Shaping an antibody Fv against EspC

The target is the excreted virulence factor EspC (Type VII ESX diderm) from Micromonosporaceae, or possibly one domain of it. The site spans helical surfaces and a loop near the C-terminus.

Target: MATDSLDELSTAVLGPSGRLGEVIADAPRLTHSVQALECDRRALLAAMTARAAADRHAEEQLAQRLTAYRQRTADVLHQAYGVDLGGET

Starting Fv: VH: EVQLQESGPSLVKPSQTLSLTCSVTGDSKGISSWNWIRKFPGNKLEYMGYILILLMTAYNPSLESRISITRDTSKNQYYLQLNSVTTEDTATYFCARIVLKNFHMYWGQGTTLTVSS VL: QAVVTQESALTTSPGETVTLTCRSSTGAITDGHKVNWVQEKPDHLFTGLIGGTSNRVPGVPARFSGSLIGDKAALTITGAQTEDEAIYFCALNYNRLLVFGGGTKLTVL

Predicted complex (target, then binder):
């Protein structure tokens, strides 16, 4: 899939994703996975807020982390609801 | 409870970009995809694509070069953009919500678009 | 490039049980296809009936039921009514995208 820019990825991750708590209600077996995702989202938000000294390497690493976060979220949704939901198109 | 309403132009010219808005009101509990479907003259339905959380999208391969689905969370609106339209894009366009838990589908009223010179 | 096939038309009478079917060119339909049934009435009124093979949408009359029969998906109307005259579409989820059938025109006489 096409690689999204850091700005596009940050918009995707910072958007309204608070609905992941609903997955716990629907699939309690995934509670640990959802909690890990919420922790990672908070860390990513902090990293994006603190990118005042960004260089090309740091931005590439952050973009890779954001891409991975979207894919892991798609995997959790697949496990919960049985649908193939790619984070990339 | 959840209501969907499509809006946009009823007529565009070939080669132009079609832009449609889906306005959503009511309580939308449950992780859902927000989908665009069109119905051609002659009763054929074509699924166009969706947007999901984290701005995850998927598009019908036949439209992938021309389509964009986006959202504005503050307005609770979803947008369809279709570039380089031809008369073959004449159809009634619907937005629809699919709830992932049970795959229940809720449809808007539809908006008819004619592509004509 | 899956093709979803439905009967083009069926005729029934009030009080009768009628079954509409949906077939995939790729093989047997399973619960993983997330079969969806929708009803279209005049002036583009689309109403979801069944999602995920058999999950009836709230407010849809109990006479509508969804199932898998053999390799096909089925929508059964038990005790058809005159207001059930409509076009019925099935949709199957292939990977991330839906593919609609051609629709079945149900006539209730």
């Amino acid at each position: 899939m096409a690689t999204d820019s850091l700005d596009e990825l940050s918009t995707a991750v910072l958007g309204p994703s608070g609905r992941l708590g609903e997955v716990i209600a629907d699939a309690p077996r995934l509670t640990h996975s959802v909690q890990a995702l919420e922790c990672d989202r908070r860390a990513l938000l902090a990293a994006m807020t603190a990118r005042a000294a960004a260089d090309r390497h740091a931005e590439e690493q952050l973009a890779q982390r954001l891409t991975a976060y979207r894919q892991r979220t798609a995997d959790v949704l697949h496990q919960a609801y049985g649908v193939d939901l790619g984070g990339e198109t | 409870e959840v209501q969907l309403q499509e809006s946009g132009p009823s007529l565009v010219k070939p080669s132009q970009t079609l832009s449609l808005t889906c306005s959503v009101t009511g309580d939308s509990k449950g992780i859902s995809s927000w989908n665009w479907i069109r119905k051609f003259p002659g009763n054929k339905l074509e699924y166009m694509g969706y947007i999901l959380i984290l701005l995850m999208t998927a598009y019908n391969p036949s439209l992938e070069s021309r389509i964009s689905i986006t959202r504005d969370t503050s307005k609770n609106q979803y947008y369809l953009q279709l570039n380089s339209v031809t008369t073959e894009d004449t159809a009634t366009y619907f937005c629809a919500r699919i709830v992932l838990k049970n795959f229940h589908m809720y449809w808007g009223q539809g908006t008819t678009l004619t592509v004509s010179s | 490039q899956a093709v979803v096939t439905q009967e083009s038309a069926l005729t029934t009478s009030p009080g009768e049980t009628v079954t509409l079917t949906c077939r995939s060119s790729t093989g047997a339909i399973t619960d993983g296809h997330k079969v969806n049934w929708v009803q279209e009435k005049p002036d583009h009124l689309f109403t979801g009936l069944i999602g995920g093979t058999s999950n009836r949408v709230p407010g849809v009359p109990a006479r509508f039921s969804g199932s898998l029969i053999g390799d096909k998906a089925a929508l059964t109307i038990t005790g058809a009514q005159t207001e059930d005259e409509a076009i019925y579409f099935c949709a199957l989820n292939y990977n991330r995208l839906l593919v609609f059938g051609g629709g079945t025109k149900l006539t209730v006489l």

Nothing here is measured: every structure and effect is a prediction. Numbering runs sequentially along each chain. Antibody residues are marked VH or VL, and unmarked ones are the target's. Each candidate is compared with the parent sequence, the best design so far.

1. Do VH Thr57 to Ile and VH Lys101 to Leu enhance predicted affinity? No, it is greatly diminished, with no reliable pose. In CDR-H3, VH Lys101 lies against Tyr81 and forms a salt bridge with Asp26, which leucine cannot do. That may matter, though VH Thr57, at the interface's edge, changes too.

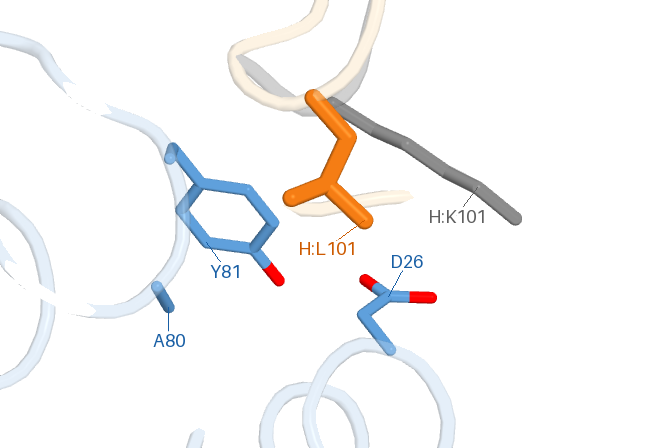
VH Lys101 to Leu, overlaid on the parent pose near Asp26 and Tyr81, with the old side chain gray, the new orange and target residues blue. In every panel, a dashed line is a polar contact in that particular model; the description keeps to bonds found in a majority of the models.

2. What is the net effect of VH Gly30 to Ile and VH Leu100 to Arg? A large predicted loss, and no dependable placement. The backbone of VH Gly30 in CDR-H1 hydrogen-bonds to Glu22, while VH Leu100 rests on Tyr81. Bulk at the first position or charge at the second could be responsible.

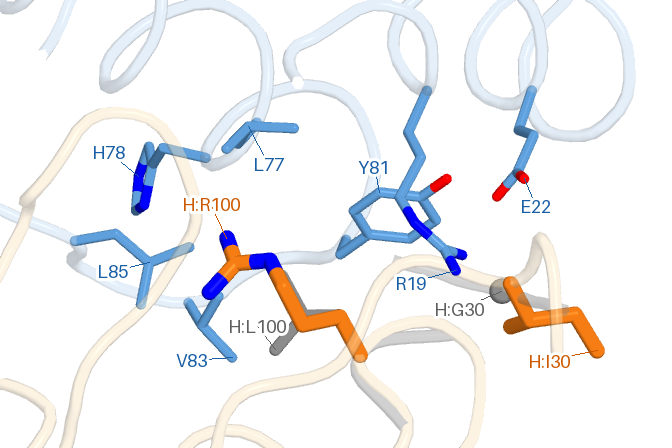
VH Gly30 to Ile and VH Leu100 to Arg, overlaid on the parent pose near Glu22 and Tyr81.

3. Do VH Tyr50 to Asn and VL Arg96 to Tyr leave affinity intact? No, predicted affinity drops steeply and the pose becomes uncertain. VH Tyr50 in CDR-H2 only grazes the target loop, but VL Arg96 in CDR-L3 lies along Asp84 and Leu85. Losing a flexible, positive side chain beside an aspartate may hurt.

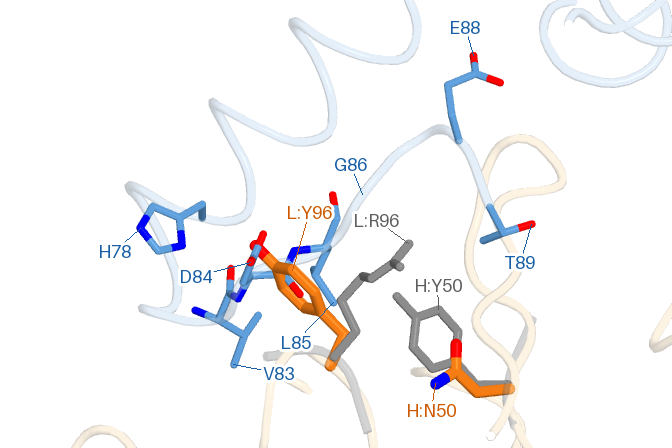
VH Tyr50 to Asn and VL Arg96 to Tyr, overlaid on the parent pose near Asp84, Leu85 and Gly86.

4. Do VL Asn95 to Ser and VL Leu98 to Trp reduce binding? No, they are predicted to increase it, and both carry forward. The serine hydrogen-bonds to Asp84, which the asparagine only brushed, and VL Arg96 gains a bond to the Gly86 backbone. Neither residue at VL 98 steadily touches the target, though an indirect contribution is possible.

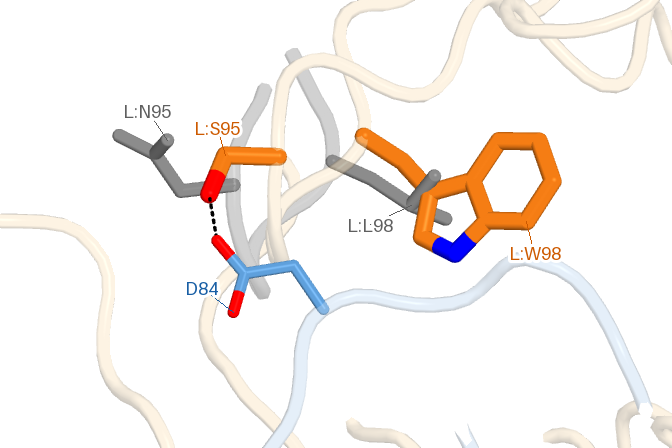
VL Asn95 to Ser and VL Leu98 to Trp, with Asp84.

5. Does the candidate with VH Leu55 to Asn and VL Arg96 to Lys show enhanced affinity? Yes, predicted affinity is enhanced, making this the parent sequence. The asparagine keeps leucine's contact with Ala12 and backbone bond to Arg70. Lysine retains arginine's charge and contacts and adds packing on Gly86, whose backbone now also bonds to VH Tyr50. A closer fit to the loop may explain the gain.

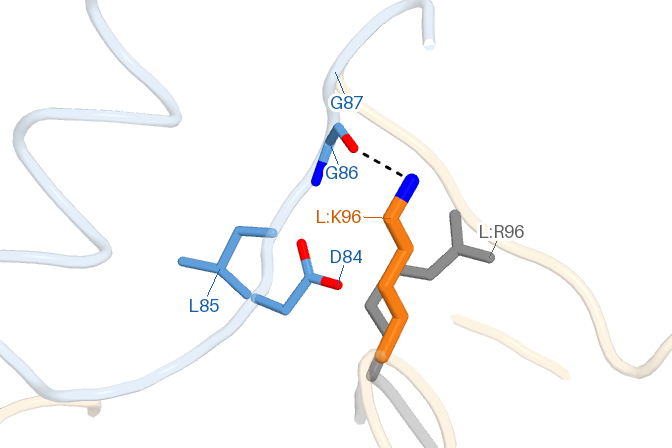
VL Arg96 to Lys, with Asp84, Leu85, Gly86 and Gly87.

6. What is the net effect of VH Leu52 to Met and VH Ile53 to Leu? A net loss in predicted binding. Methionine still covers Leu85, but the new leucine merely skims Leu77, where isoleucine packed. VH Tyr50 also loses its bond to Gly86, suggesting that even conservative changes can unsettle CDR-H2.

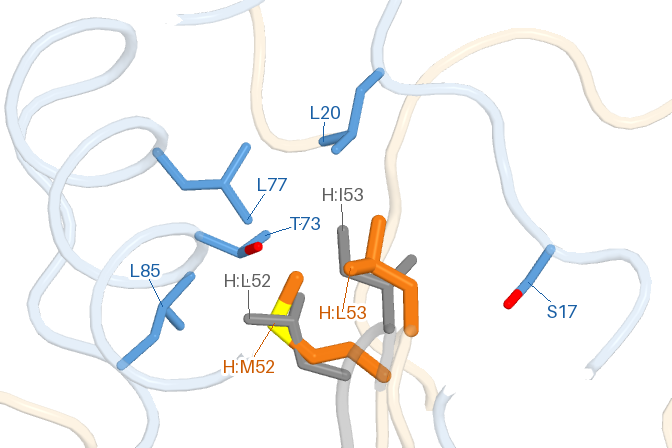
VH Leu52 to Met and VH Ile53 to Leu, with Thr73, Leu77 and Leu85.

7. Do VH Gly30 to Ala and VH Tyr59 to His leave affinity intact? Yes, it is predicted to be about the same, and the parent sequence stays. The backbone bonds from VH 30 and 31 to Glu22 disappear, as does the Asp26 salt bridge, but new packing on Glu22 and Arg70 may compensate. VH 59 remains peripheral.

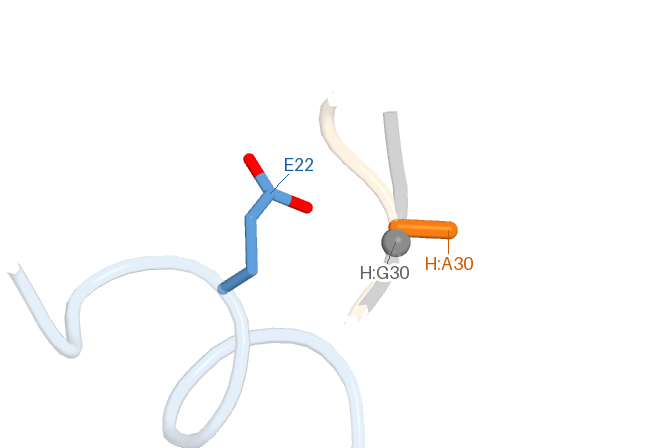
VH Gly30 to Ala, with Glu22.

8. Do VH Ser33 to Thr and VH Ile53 to Leu reduce binding? No, predicted binding holds, though neither change is kept. The leucine trades Leu77 for Leu20, one hydrophobic partner for another, and threonine just reaches Leu85, unlike serine. The Asp26 salt bridge goes again, so it seems dispensable.

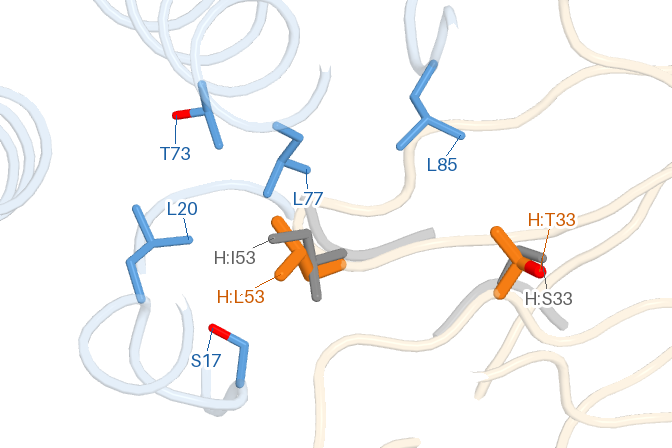
VH Ser33 to Thr and VH Ile53 to Leu, with Leu20, Leu77 and Leu85.

9. Do VH Leu100 to Asp and VH Lys101 to His enhance affinity? No, predicted affinity is sharply diminished, and no trustworthy pose emerges. Aspartate puts a charge where leucine covers Tyr81, and histidine gives up lysine's reach and dependable positive charge beside Asp26. Either could spoil the fit.

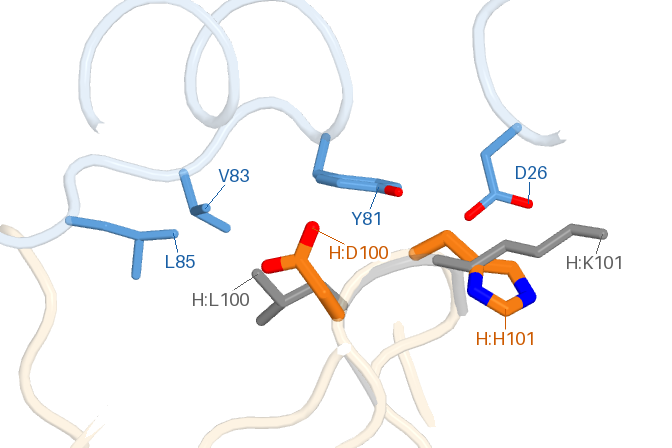
VH Leu100 to Asp and VH Lys101 to His, overlaid on the parent pose near Asp26 and Tyr81.

10. What is the net effect of VH Ile31 to His and VH Leu100 to Val? A heavy predicted loss, with the binding position unresolved. Valine may be too short to cover Tyr81. VH Ile31 bonds to Glu22 through its backbone, which histidine shares, so any harm there may come from accommodating a polar ring.

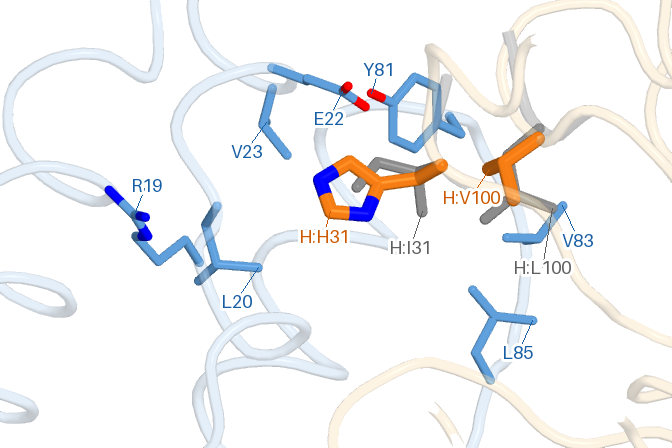
VH Ile31 to His and VH Leu100 to Val, overlaid on the parent pose near Glu22, Val23 and Tyr81.

11. Do VH Tyr50 to His and VL Asn93 to Leu leave affinity intact? Predicted affinity actually increases, and both join the parent sequence. Where tyrosine bonded to the Gly86 backbone, histidine bonds to that of Leu85 and packs against it. The new leucine covers Val83 and Leu85, where asparagine had no steady contact, and VH Leu100 reaches Leu85 too. Burying this hydrophobic pair plausibly outweighs losing the Asp26 salt bridge.

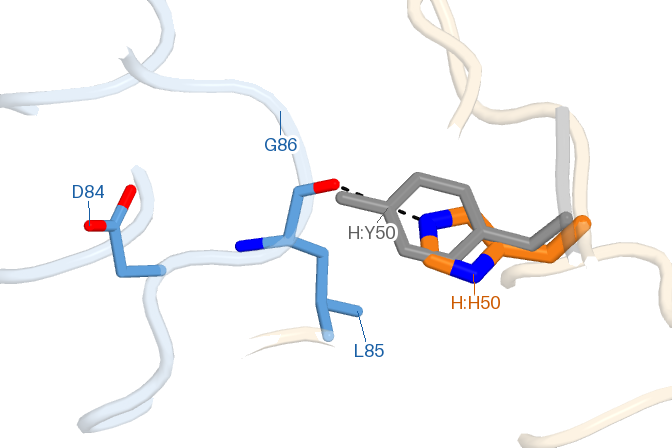
VH Tyr50 to His, with Asp84, Leu85 and Gly86.

12. Do VL Lys34 to Trp and VL Leu93 to Lys reduce binding? Yes, the predicted reduction is large, and no convincing pose remains. Both original residues touch Val83. Lysine at VL 93 would press a charge against Val83 and Leu85, while tryptophan in CDR-L1 may crowd the target loop.

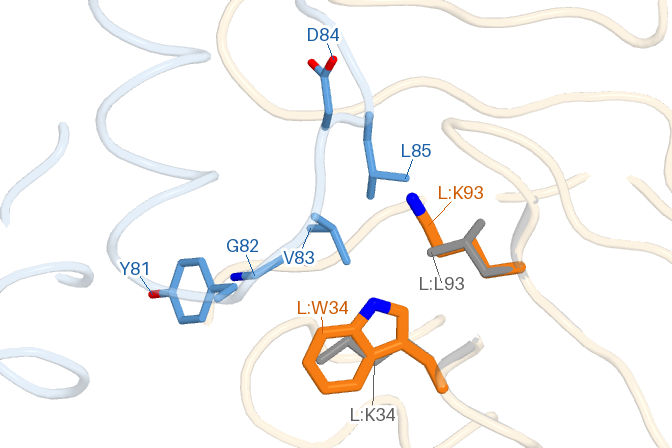
VL Lys34 to Trp and VL Leu93 to Lys, overlaid on the parent pose near Val83 and Leu85.

13. Do VH Ile31 to Leu and VH Met56 to Gln enhance affinity? No, it is predicted to be much diminished, and the pose is doubtful. VH Ile31 now nestles against Glu22, Val23 and Tyr81, and VH Met56 lies on Gly86. Altered branching or a polar amide could disturb these fits.

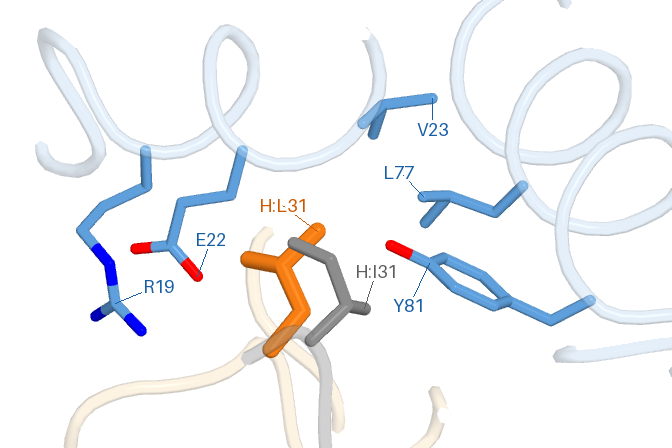
VH Ile31 to Leu, with Glu22, Val23 and Tyr81.

14. What is the net effect of VH Ile53 to Trp and VL Lys96 to Thr? A large loss in predicted binding. Tryptophan spreads over Arg19, Leu20, Thr73 and Leu77, far beyond isoleucine's now light contact. But threonine loses lysine's grip on Leu85 and the Gly87 backbone, and VH His50 stops packing on Leu85. Extra helix contact apparently cannot offset a loosened loop, and the large ring may itself shift the Fv.

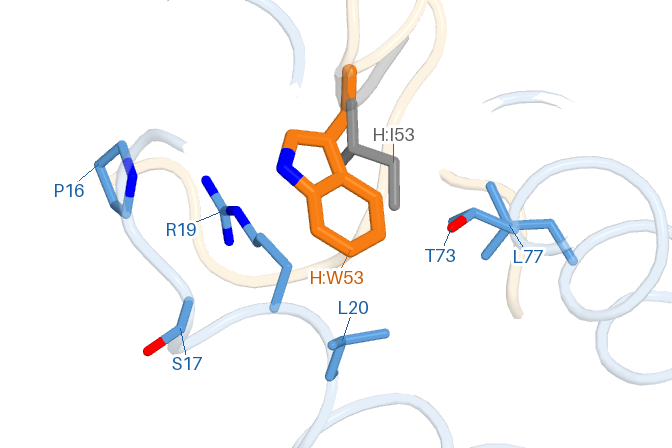
VH Ile53 to Trp, with Arg19, Leu20, Thr73 and Leu77.

15. Do VH Asn55 to Ile and VH Phe103 to Val leave affinity intact? No, predicted affinity drops markedly. Isoleucine keeps the Ala12 contact, but valine in CDR-H3 falls short of Val83, which phenylalanine covers. VH Ile31 also loses its packing, so the damage appears to spread.

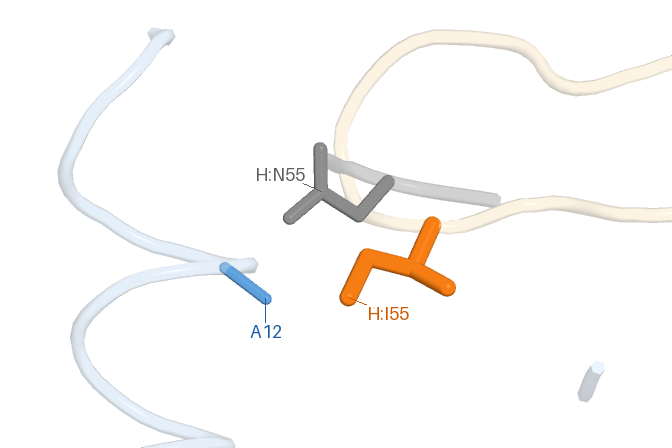
VH Asn55 to Ile, with Ala12.

16. Do VH Ile53 to Leu and VL Leu93 to Phe reduce binding? Yes, they are predicted to reduce it. The leucine finds Leu20, and phenylalanine still covers Val83 and Leu85, but VL Lys96 loses Leu85 and Gly87. Since the same VH change is tolerated in candidate 8, crowding by the ring is a reasonable suspicion.

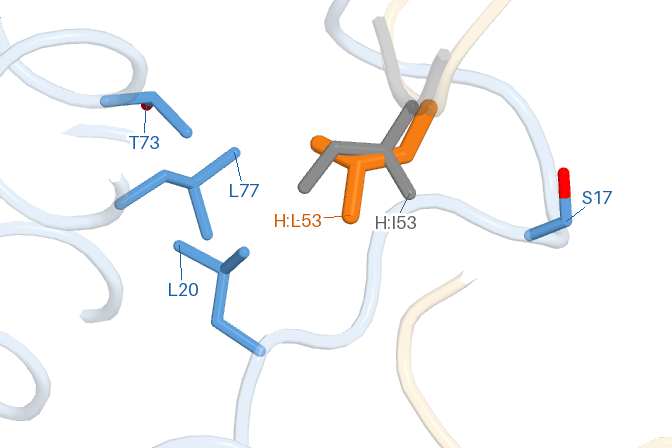
VH Ile53 to Leu, with Ser17, Leu20, Thr73 and Leu77.

17. Do VH Lys29 to Gln and VH Ile53 to Pro enhance affinity? No, predicted affinity is diminished. Either residue at VH 29 only grazes Glu22, though glutamine removes a complementary charge. Proline withdraws from Leu20 and Leu77 and may constrain CDR-H2. With contacts gained elsewhere, the cause remains unclear.

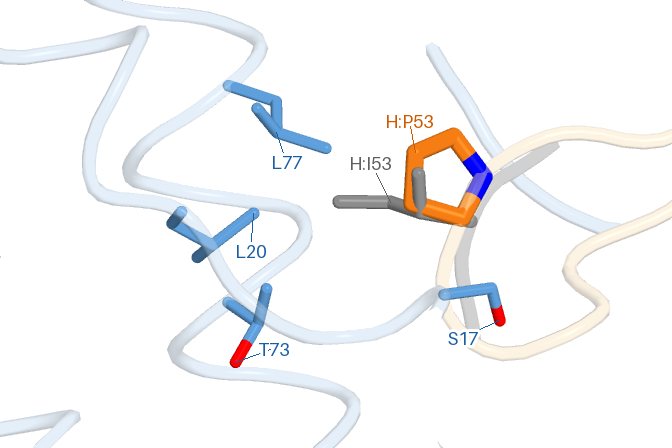
VH Ile53 to Pro, with Ser17, Leu20 and Leu77.

18. What is the net effect of VH Met56 to Ser and VL Ser95 to Tyr? A large predicted loss. The small serine gives up methionine's packing on Gly86. Tyrosine presses on Asp84, by now only brushed by VL Ser95, and may crowd it. VH Lys101 regains its salt bridge but leaves Tyr81.

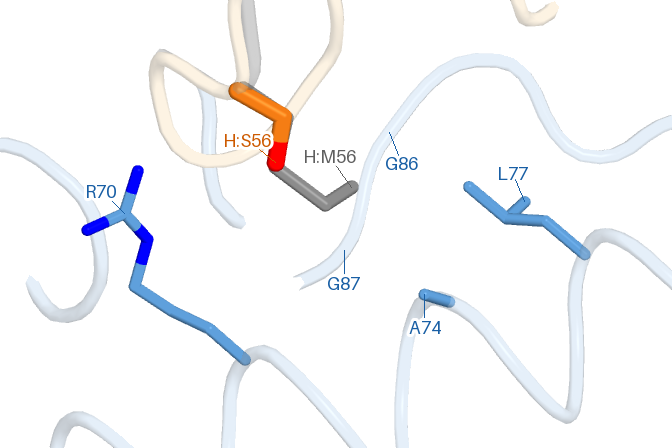
VH Met56 to Ser, with Arg70, Gly86 and Gly87.

Candidate 11 is the best overall, with a confidently modelled interface and far better predicted binding than the start. It carries VH His50 and Asn55, and VL Leu93, Ser95, Lys96 and Trp98.

Final Fv: VH: EVQLQESGPSLVKPSQTLSLTCSVTGDSKGISSWNWIRKFPGNKLEYMGHILILNMTAYNPSLESRISITRDTSKNQYYLQLNSVTTEDTATYFCARIVLKNFHMYWGQGTTLTVSS VL: QAVVTQESALTTSPGETVTLTCRSSTGAITDGHKVNWVQEKPDHLFTGLIGGTSNRVPGVPARFSGSLIGDKAALTITGAQTEDEAIYFCALLYSKLWVFGGGTKLTVL

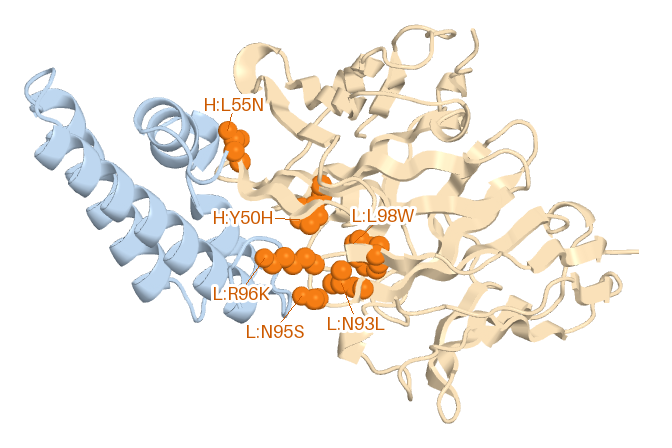
The final complex, with the target pale blue, the Fv pale orange and side chains that differ from the start as orange spheres.

What does this target want? The predictions favor hydrophobic cover for Tyr81, Val83 and Leu85, supplied by VH Ile31, Leu52, Leu100 and Phe103 and VL Leu93. They favor side chains that hydrogen-bond to the loop's backbone, VH His50 and VL Lys96, with long VH Met56 over Gly86 and a small residue at VL 95. On the helices, VH Leu54, never varied, packs against Gly18, Tyr69, Arg70 and Thr73, while VH Lys101 spans Asp26 and Tyr81 without needing a salt bridge.

Because changes come in pairs, individual blame is uncertain. Still, the predictions argue against charge at VH 100 or VL 93, shortening VH 56, 100 or 103, abandoning the long positive side chain at VL 96, and adding bulky rings beside the target loop.